The starting design is a 63-residue helical minibinder directed at a peroxiredoxin from the Bacteroidota/Chlorobiota group, and it has no well-defined seat on that target. Every structure and outcome here, and so every conclusion about binding, comes from computational prediction rather than measurement.

The target sequence: MTIKTGDMIPEFSLNSFSHSDEVKKYSISDFKGKKNVLLVFFPMAFTGVCSEQNCTISDSLGDFASKDLEVLGISTDGTFVQKEFAKTKGIKYPLLSDFNREVIKKLGLVHDVFAHEQKETAKRAVVLINKEGEITYMEITENPGVQVKFDKLKEAVEALG

The starting binder: SNEEEYELFDKLVDVMERRAKREGEKLFLQEVNSIRDADDEKYRKYIDNYNSEQMREIIKAFQ

This is the structural model for those sequences.
Amino acid sequence: MTIKTGDMIPEFSLNSFSHSDEVKKYSISDFKGKKNVLLVFFPMAFTGVCSEQNCTISDSLGDFASKDLEVLGISTDGTFVQKEFAKTKGIKYPLLSDFNREVIKKLGLVHDVFAHEQKETAKRAVVLINKEGEITYMEITENPGVQVKFDKLKEAVEALG
Amino acid sequence: SNEEEYELFDKLVDVMERRAKREGEKLFLQEVNSIRDADDEKYRKYIDNYNSEQMREIIKAFQ
């Protein structure tokens, strides 16, 4: 089953190490009733389109400050790789590791083979979730070489209450 | 090729180890040790989690 706009986001938890000295667990339910959430799915850290996606969104965090928005990146990279990616590219939001593909399978965001090497990476997507846990905007680029439309994402964030 | 991929991954593991030691990152060093202790089947599985372009970029970033 693939998530769609209007769905309630399914529960999940993932580990992050990108912005702390120890592994930190993030559960999507931690934000319900408290913050809006932007999930940034990407196939593979350090690749060109994935770097652009995360850098552009990271640079836009100031524009989102008034919206109580938590931004979380998700990929199937291990936490070590994600920490290096965040350091090297200046990504300011946490990166969550779906190393075991559990969340992307649950949400229907699996890309079968990336660059003829990695199996079952995350599709490129952005998923915007309001404080009630409802998906209010999403874009999935079925071709991982195609970038999400940042202007449309910004409009959707501005439309949050 | 497989041989080029293995050589690239060996370099990546060396870089991971140097960074883990320099920063005092005990968890990363434990991960490096697990990779180095892996049998052939498990070592191949570690490599399969990496893309060649990704490995080159990580190695370059550690300069």
């Amino acid at each position: 089953m693939t998530i769609k706009t209007g769905d309630m986001i399914p529960e999940f938890s993932l580990n992050s190490f990108s912005h702390s000295d120890e592994v930190k667990k993030y559960s999507i339910s931690d934000f319900k009733g408290k913050k809006n959430v932007l999930l940034v799915f990407f196939p593979m850290a350090f690749t060109g389109v994935c770097s652009e996606q995360n850098c552009t969104i990271s640079d836009s965090l100031g524009d989102f400050a008034s919206k109580d928005l938590e931004v979380l990146g998700i990929s199937t990279d291990g936490t070590f790789v994600q920490k290096e990616f965040a350091k090297t590219k200046g990504i300011k939001y946490p990166l969550l590791s779906d190393f075991n593909r559990e969340v992307i399978k649950k949400l229907g965001l699996v890309h079968d083979v990336f660059a003829h090497e990695q199996k079952e990476t995350a599709k490129r997507a952005v998923v915007l979730i309001n404080k009630e846990g409802e998906i209010t905007y999403m874009e999935i680029t079925e071709n991982p070489g195609v970038q999400v439309k940042f202007d449309k994402l910004k409009e959707a964030v501005e439309a949050l209450g | 090729s497989n041989e080029e991929e293995y050589e690239l991954f060996d370099k990546l593991v060396d870089v991971m180890e140097r960074r883990a030691k320099r920063e005092g990152e005990k968890l990363f060093l434990q991960e490096v040790n697990s990779i180095r202790d892996a049998d052939d089947e498990k070592y191949r599985k570690y490599i399969d989690n990496y893309n060649s372009e990704q490995m080159r970029e990580i190695i370059k970033a550690f300069q």

Each mutant is built on the running best and compared with it, and all mutations are in the binder.

The first mutant combines E31D in helix 2 with Q54M and E57K in helix 4. With the start unplaced, none of the old residues has a contact we can trust. This mutant is inferior by the score. It too lacks a reliable placement, so no contacts explain the difference, and the start remains the running best.

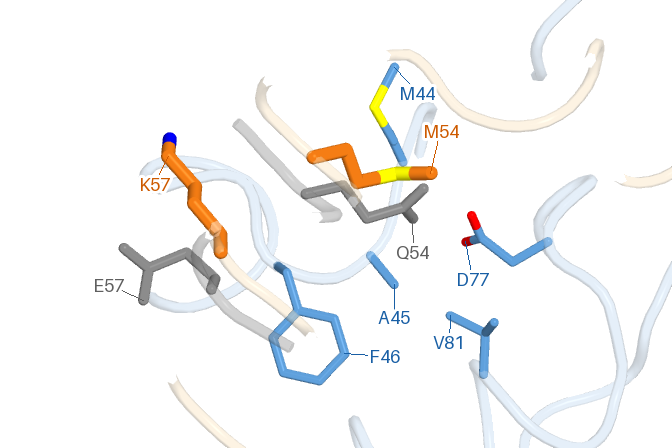
Q54M and E57K near target M44, A45, F46, D77 and V81, with old side chains in gray, new ones in orange and target residues in blue. Dashes in these pictures mark polar contacts in a single prediction; a bond that most other predictions lack is treated as absent in the text.

Next come L27Y in helix 2 and E53F and I58L in helix 4, again at positions with no established partners. The result is superior by the score and becomes the running best. The binder now has a defined position: Y27 lies against the target's F17, F53 nestles among its M44, F46, T47 and H116, and L58 meets its F46, V81 and E84. A phenyl ring plausibly suits the largely nonpolar patch at position 53 better than a carboxylate, which is costly to strip of water. The three mutations arrive together, however, and share the credit.

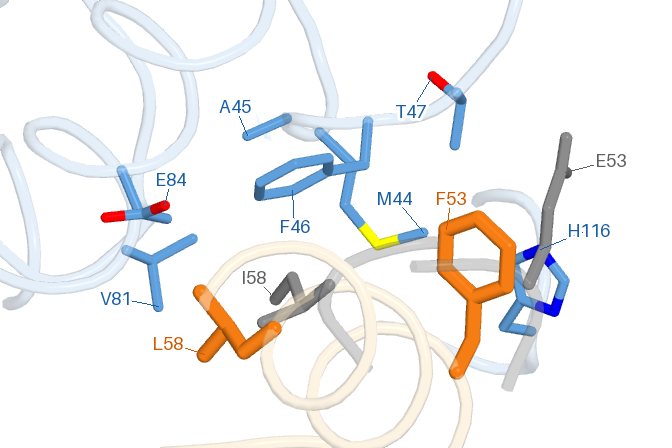
E53F and I58L with target M44, A45, F46, T47, V81, E84 and H116.

L58Y and A61K both alter helix 4, where the leucine touches target F46, V81 and E84 and the alanine rests against E84. By the score, the pair is far inferior. The prediction no longer settles on a placement. Both new side chains are larger than the old, so crowding against the target is a reasonable guess, though this mutant cannot say at which position.

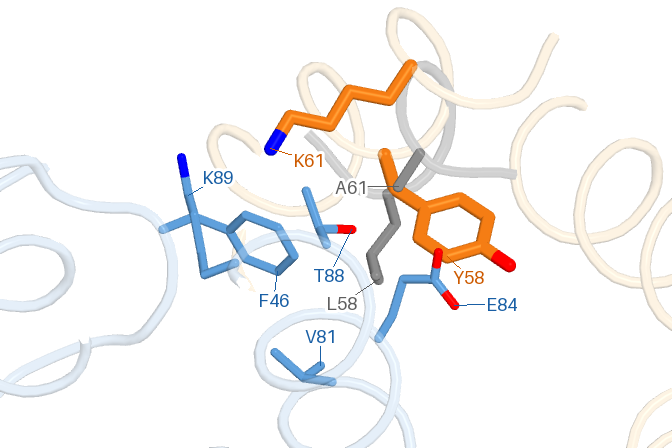
L58Y and A61K laid onto the earlier design's pose, with target F46, V81, E84, T88 and K89.

Now consider N49Q in helix 3 and N51I in the following loop. N49 leans on the target's F99, and N51 forms a hydrogen bond with the target's Q118. This mutant proves superior by the score, and both mutations are carried forward. Q49 keeps the F99 contact, while I51 gives up the hydrogen bond and packs against target M44 and Q118. An exposed hydrogen bond competes with water and is often worth little, so covering nonpolar surface may be the better trade, although the longer glutamine could also contribute.

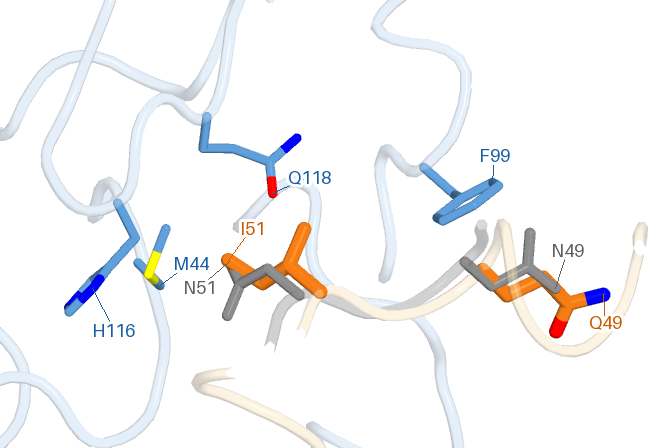
N51I and N49Q with target M44, F99, H116 and Q118.

The following mutant carries E25K, Q49L and L58N. E25, in the loop before helix 2, makes a salt bridge with target K87; Q49 touches target F99; and L58 sits against target F46, V81 and E84. The score ranks the mutant far inferior. It cannot be placed with confidence. Reversing the charge at 25 would turn attraction to K87 into repulsion, and asparagine at 58 would put a polar amide against nonpolar neighbors. Either could matter, as could the loss of the amide at 49.

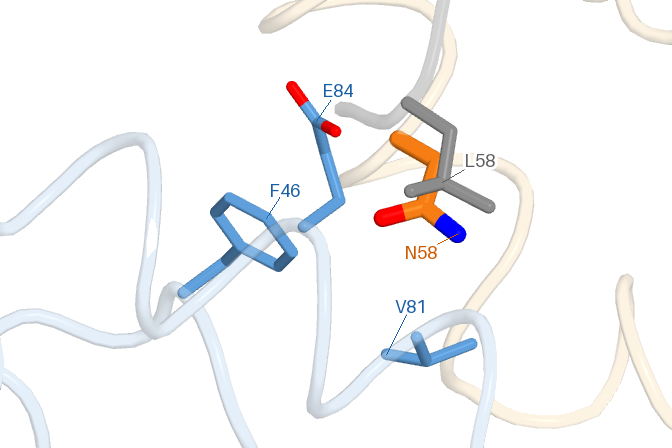
L58N laid onto the earlier design's pose, with target F46, V81 and E84.

Y27M, F28V and Q54E reach two parts of the interface. In helix 2, Y27 contacts the target's F17 and K83, and F28 its F80 and K83. In helix 4, Q54 hydrogen-bonds to the target's D77 and touches its V81. Together the mutations are far inferior by the score, and the binder loses its defined position. Two aromatic rings disappear at once, and an amide that can donate a hydrogen bond to D77 becomes a carboxylate likely to repel it. Their separate costs are unknown.

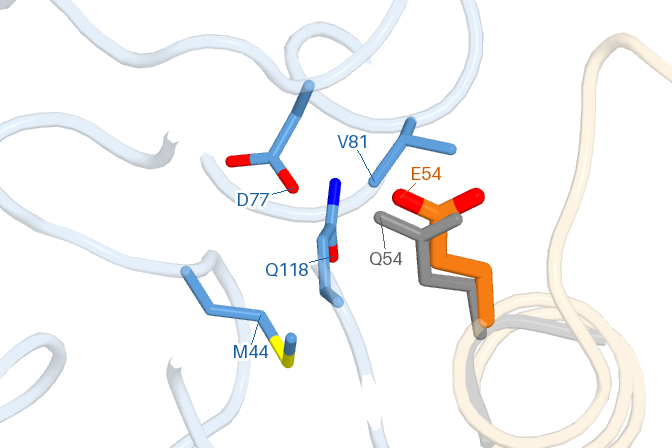
Q54E with target M44, D77, V81 and Q118.

E31Y is a single mutation in helix 2, at a glutamate that lies against target F80. It comes out far inferior by the score. No dependable pose remains in which to inspect the tyrosine. An aromatic neighbor does not guarantee room for another ring: the flexible glutamate can perhaps lay its methylene groups on F80 and turn its charge to water, where a bulky ring cannot adapt.

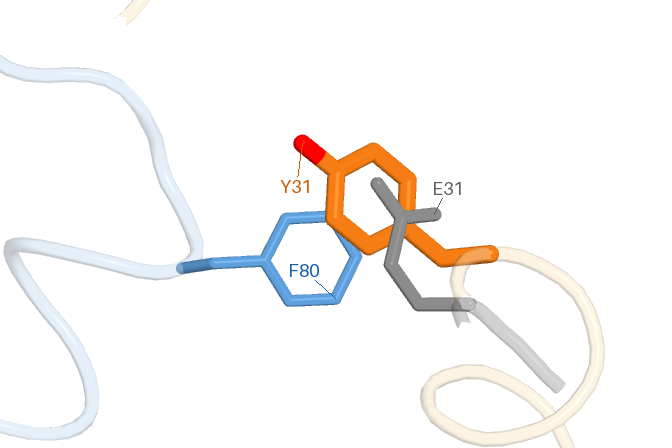
E31Y with target F80.

Y50F removes just a hydroxyl from the loop between helices 3 and 4, where Y50 contacts the target's V81. The mutant is far inferior by the score. F50 still touches V81, but the binder's L58 no longer does. The hydroxyl may help hold the loop and helix 4 in register, though it has no identified partner on the target and the contacts hardly explain so large a drop.

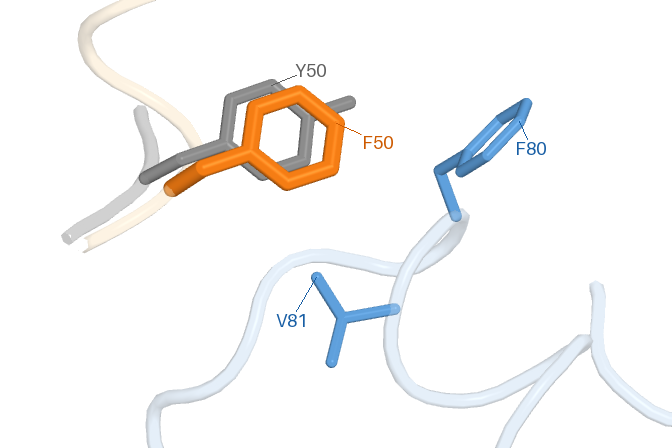
Y50F with target F80 and V81.

F28Y adds a hydroxyl to a helix 2 ring that rests on target F80 and K83. By the score this mutant is far superior, and it takes over as the running best. Y28 retains both contacts, reaches target F17 and forms a hydrogen bond with target E84. The neighboring Y27 also gains a contact with target V23. Here one mutation earns the credit. Tyrosine probably suits the site because it serves both nonpolar and polar neighbors, with a ring for the phenylalanines and a donor for the carboxylate.

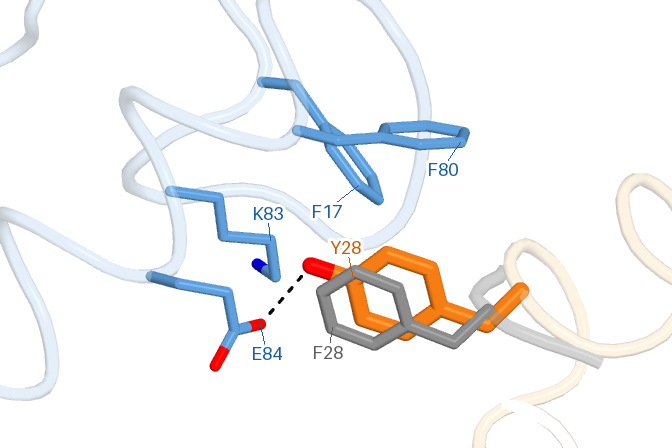
F28Y with target F17, F80, K83 and E84.

Y28Q exchanges that tyrosine, with its contacts to target F17, F80 and K83 and its hydrogen bond to E84, for glutamine. The outcome is far inferior by the score. The binder's placement becomes uncertain. Glutamine can also donate a hydrogen bond, but it is shorter and has no broad flat face, which suggests that a donor is of little use here without the ring that packs and positions it.

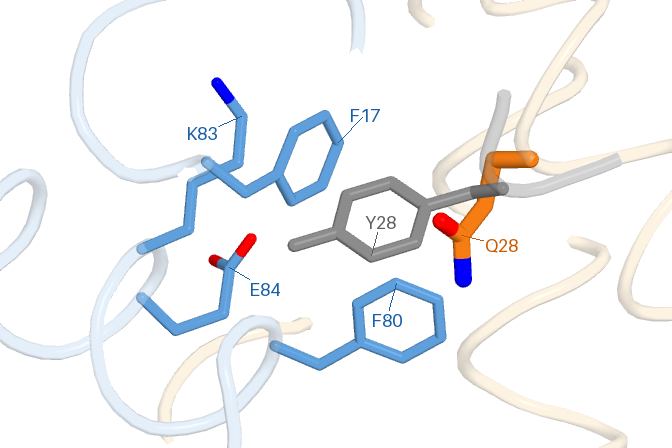
Y28Q laid onto the earlier design's pose, with target F17, F80, K83 and E84.

Take next Y28N, I51E and L58I. In the running best, Y28 engages the target's F17, F80, K83 and E84, I51 touches its Q118, and L58 touches its V81 and E84. This combination is far inferior by the score and yields no trustworthy pose. Given the glutamine result, losing the ring at 28 could be enough. The mutant therefore says little about a charge at 51 or a beta-branched side chain at 58.

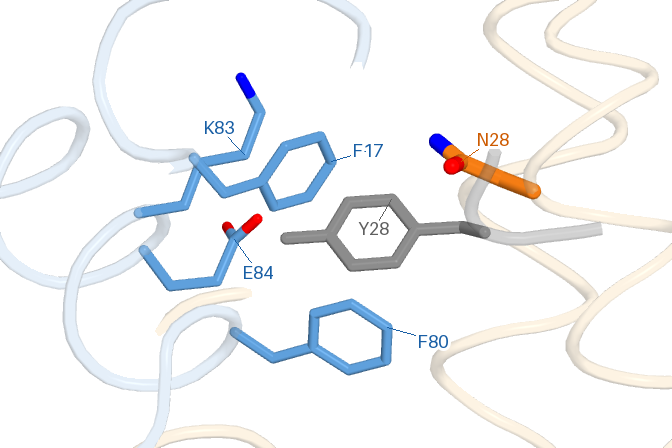
Y28N laid onto the earlier design's pose, with target F17, F80, K83 and E84.

E57M replaces a helix 4 glutamate that lies on target F46. The score is essentially unchanged, and the running best keeps E57. Methionine makes the same F46 contact, while the binder's Y28 loses touch with target F17 and K83. Both side chains are long and flexible, so position 57 may need an aliphatic stretch more than any particular tip.

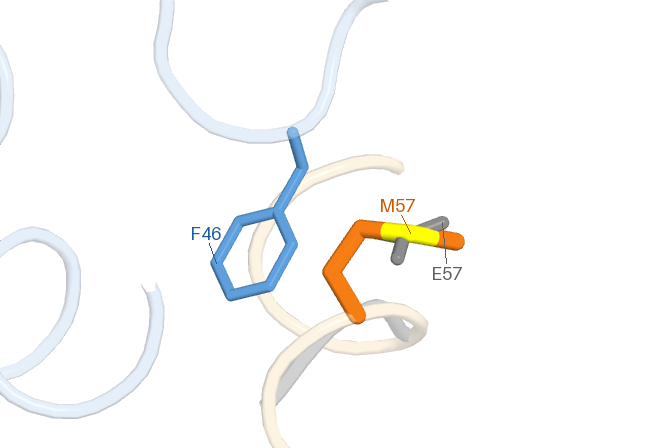
E57M with target F46.

Another mutant brings E31F, Q49V and E57V, whose original residues contact the target's F80, F99 and F46 respectively. It ranks far inferior by the score. Although each mutation offers a hydrophobic side chain to a phenylalanine, the model finds no convincing arrangement. The ring at 31 echoes E31Y, and the valines are shorter and less comfortable in helices than the residues they replace. Shape seems to count for more than added hydrophobicity.

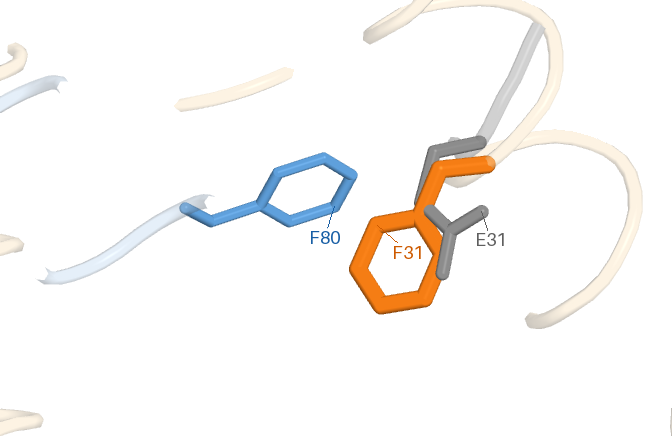
E31F with target F80.

E25A is paired with F53Y. E25 bridges to target K87 while lying near the like charge of target E84, and F53 sits among target M44, F46, T47 and H116. The pair is far inferior by the score, leaving the binder without a clear position. Alanine removes the salt bridge along with the possible repulsion, and the new hydroxyl at 53 may lack room or a partner. We cannot tell which dominates.

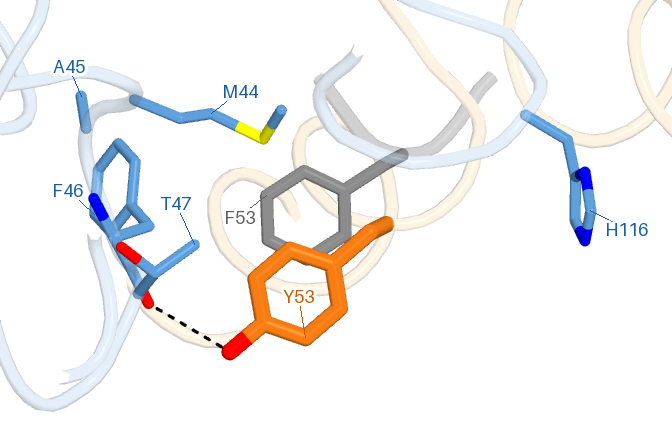
F53Y with target M44, A45, F46, T47 and H116.

Y28A, Y50F and L58M are made together. Beforehand, Y28 contacts the target's F17, F80, K83 and E84, Y50 its V81, and L58 its V81 and E84. By the score the mutant is far inferior. The binder settles in a shifted position, where A28 only grazes target K87, F50 meets target F80 and V81, and M58 meets target F46 and E84. Y27 leaves target F17, V23 and F80 for D21, while the binder's R19 and Y46 pick up target K87 and F80 respectively. These new contacts apparently cannot replace the aromatic packing of helix 2, though Y50F was already costly alone.

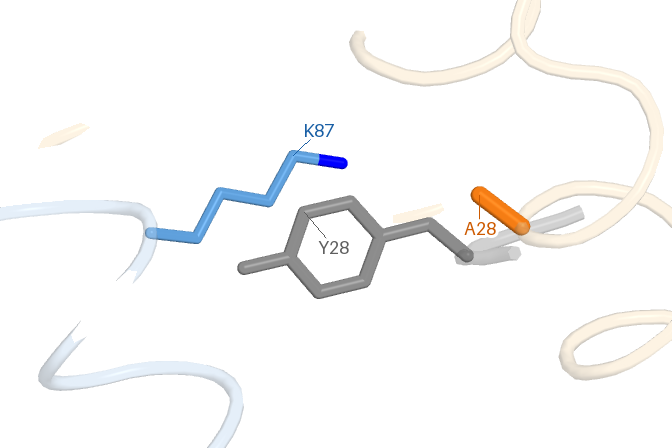
Y28A beside target K87, with the old binder laid onto the new pose.

A61K now appears by itself, at the helix 4 alanine that rests against target E84. It is far inferior by the score. The binding arrangement is no longer predicted with confidence. A lysine beside a glutamate might promise a salt bridge, but alanine's contact implies that the backbone is already close, probably leaving too little space. This mutation may also account for the earlier result with L58Y.

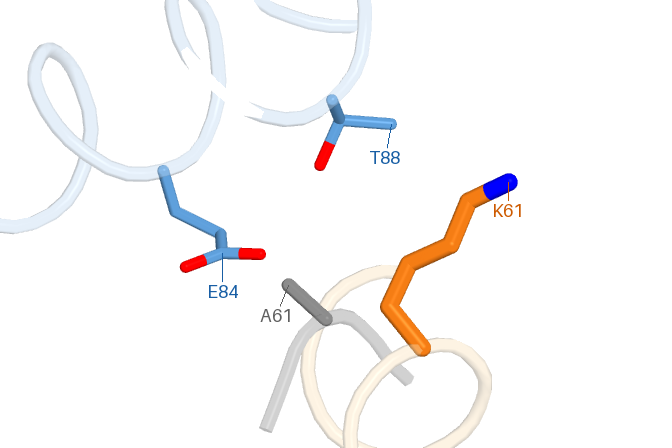
A61K with target E84 and T88.

F53L and E57S shrink two residues a helical turn apart. F53 contacts the target's M44, F46, T47 and H116, and E57 also touches F46. The score puts this mutant far below the running best, and its placement is unresolved. Leucine remains hydrophobic but lacks the flat ring, and serine has little reach, so together they probably leave the target's F46 poorly covered.

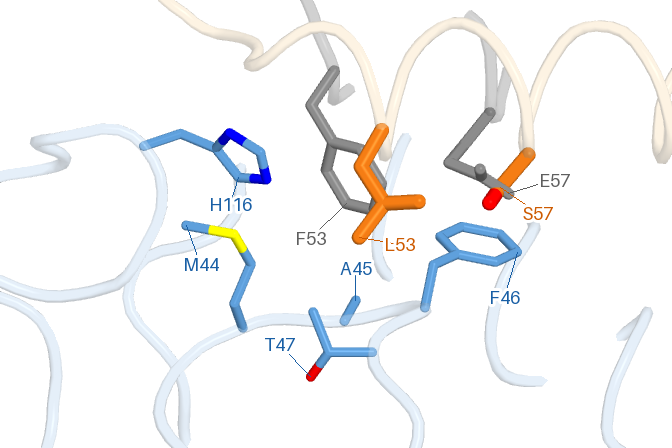
F53L and E57S with target M44, A45, F46, T47 and H116.

Q49W puts the largest side chain in place of the helix 3 glutamine that leans on target F99. The mutant is far inferior by the score. Tryptophan makes only a glancing contact with F99, so the extra surface brings no useful stacking. Along with the leucine and valine mutants, this hints that a slender polar residue fits here better than a hydrophobic one, although only tryptophan is tested alone.

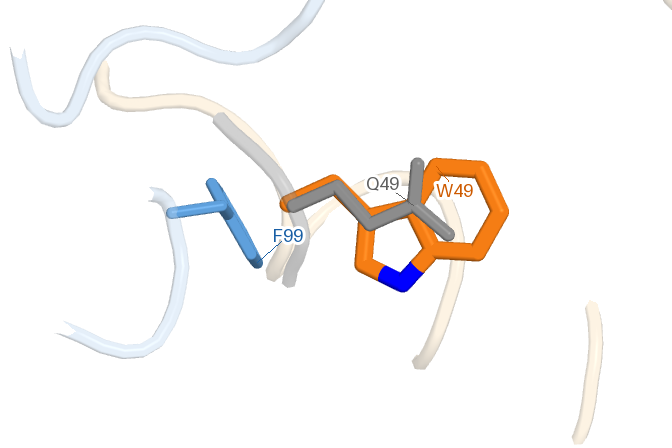
Q49W with target F99.

I51D and F53E introduce two carboxylates where I51 touches target Q118 and F53 fills the patch formed by target M44, F46, T47 and H116. Far inferior by the score, this mutant has no reliable pose. Position 53 returns to the glutamate of the unplaced start. The likely costs are lost nonpolar packing and two nearby negative charges that would have to shed water on binding.

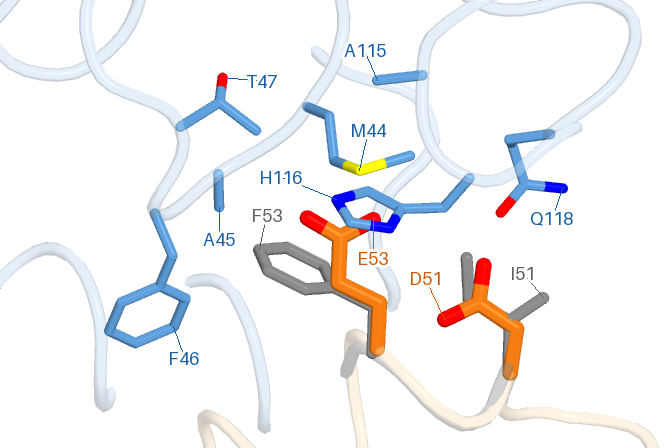
F53E and I51D laid onto the earlier design's pose, with target M44, A45, F46, T47, A115, H116 and Q118.

The best design overall is the running best established by F28Y. It carries L27Y, F28Y, N49Q, N51I, E53F and I58L, is far superior to the start by the score, and has a confidently predicted interface.

Its sequence: SNEEEYELFDKLVDVMERRAKREGEKYYLQEVNSIRDADDEKYRKYIDQYISFQMRELIKAFQ

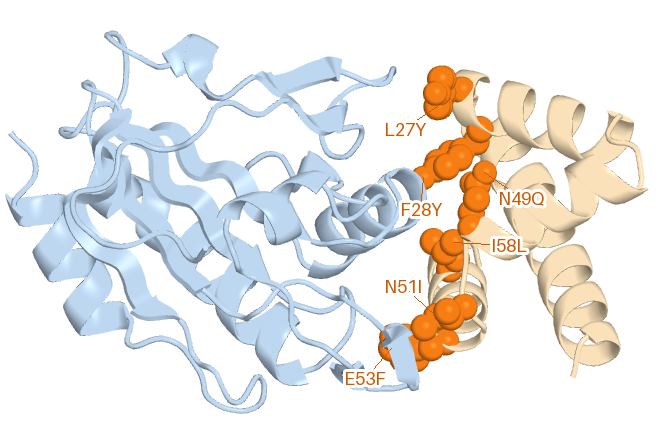
The whole final complex, with the target in pale blue, the binder in pale orange and side chains that differ from the start as orange spheres.

The predictions favor a binder that covers two nonpolar patches on this target with aromatic rings. At the target's F17 and F80, they favor tyrosines at binder positions 27 and 28, most clearly at 28, where the ring packs and the hydroxyl reaches target E84. At the target's M44, F46, T47 and H116, they favor phenylalanine at 53, though every change there comes with other mutations. A long flexible residue at 57, glutamate or methionine, helps cover F46.

Between and around these patches, the favored design keeps Y50 and L58 on target V81, I51 on target Q118, and A61 and F62 against target E84. Its polar contacts pair binder Q54 with target D77, binder E25 with target K87, and binder R19 with target E84, while the flexible E31 and Q49 lie against target F80 and F99.

The predictions argue most directly against removing the ring at 28 or the hydroxyl at 50, and against tyrosine at 31, tryptophan at 49 or lysine at 61. Less directly, they disfavor acids at 51, 53 and 54 and the loss of the acid at 25. Predicted binding improves with side chains matched in size and polarity to their sites, and simply adding bulk or hydrophobicity beside a target phenylalanine is not enough.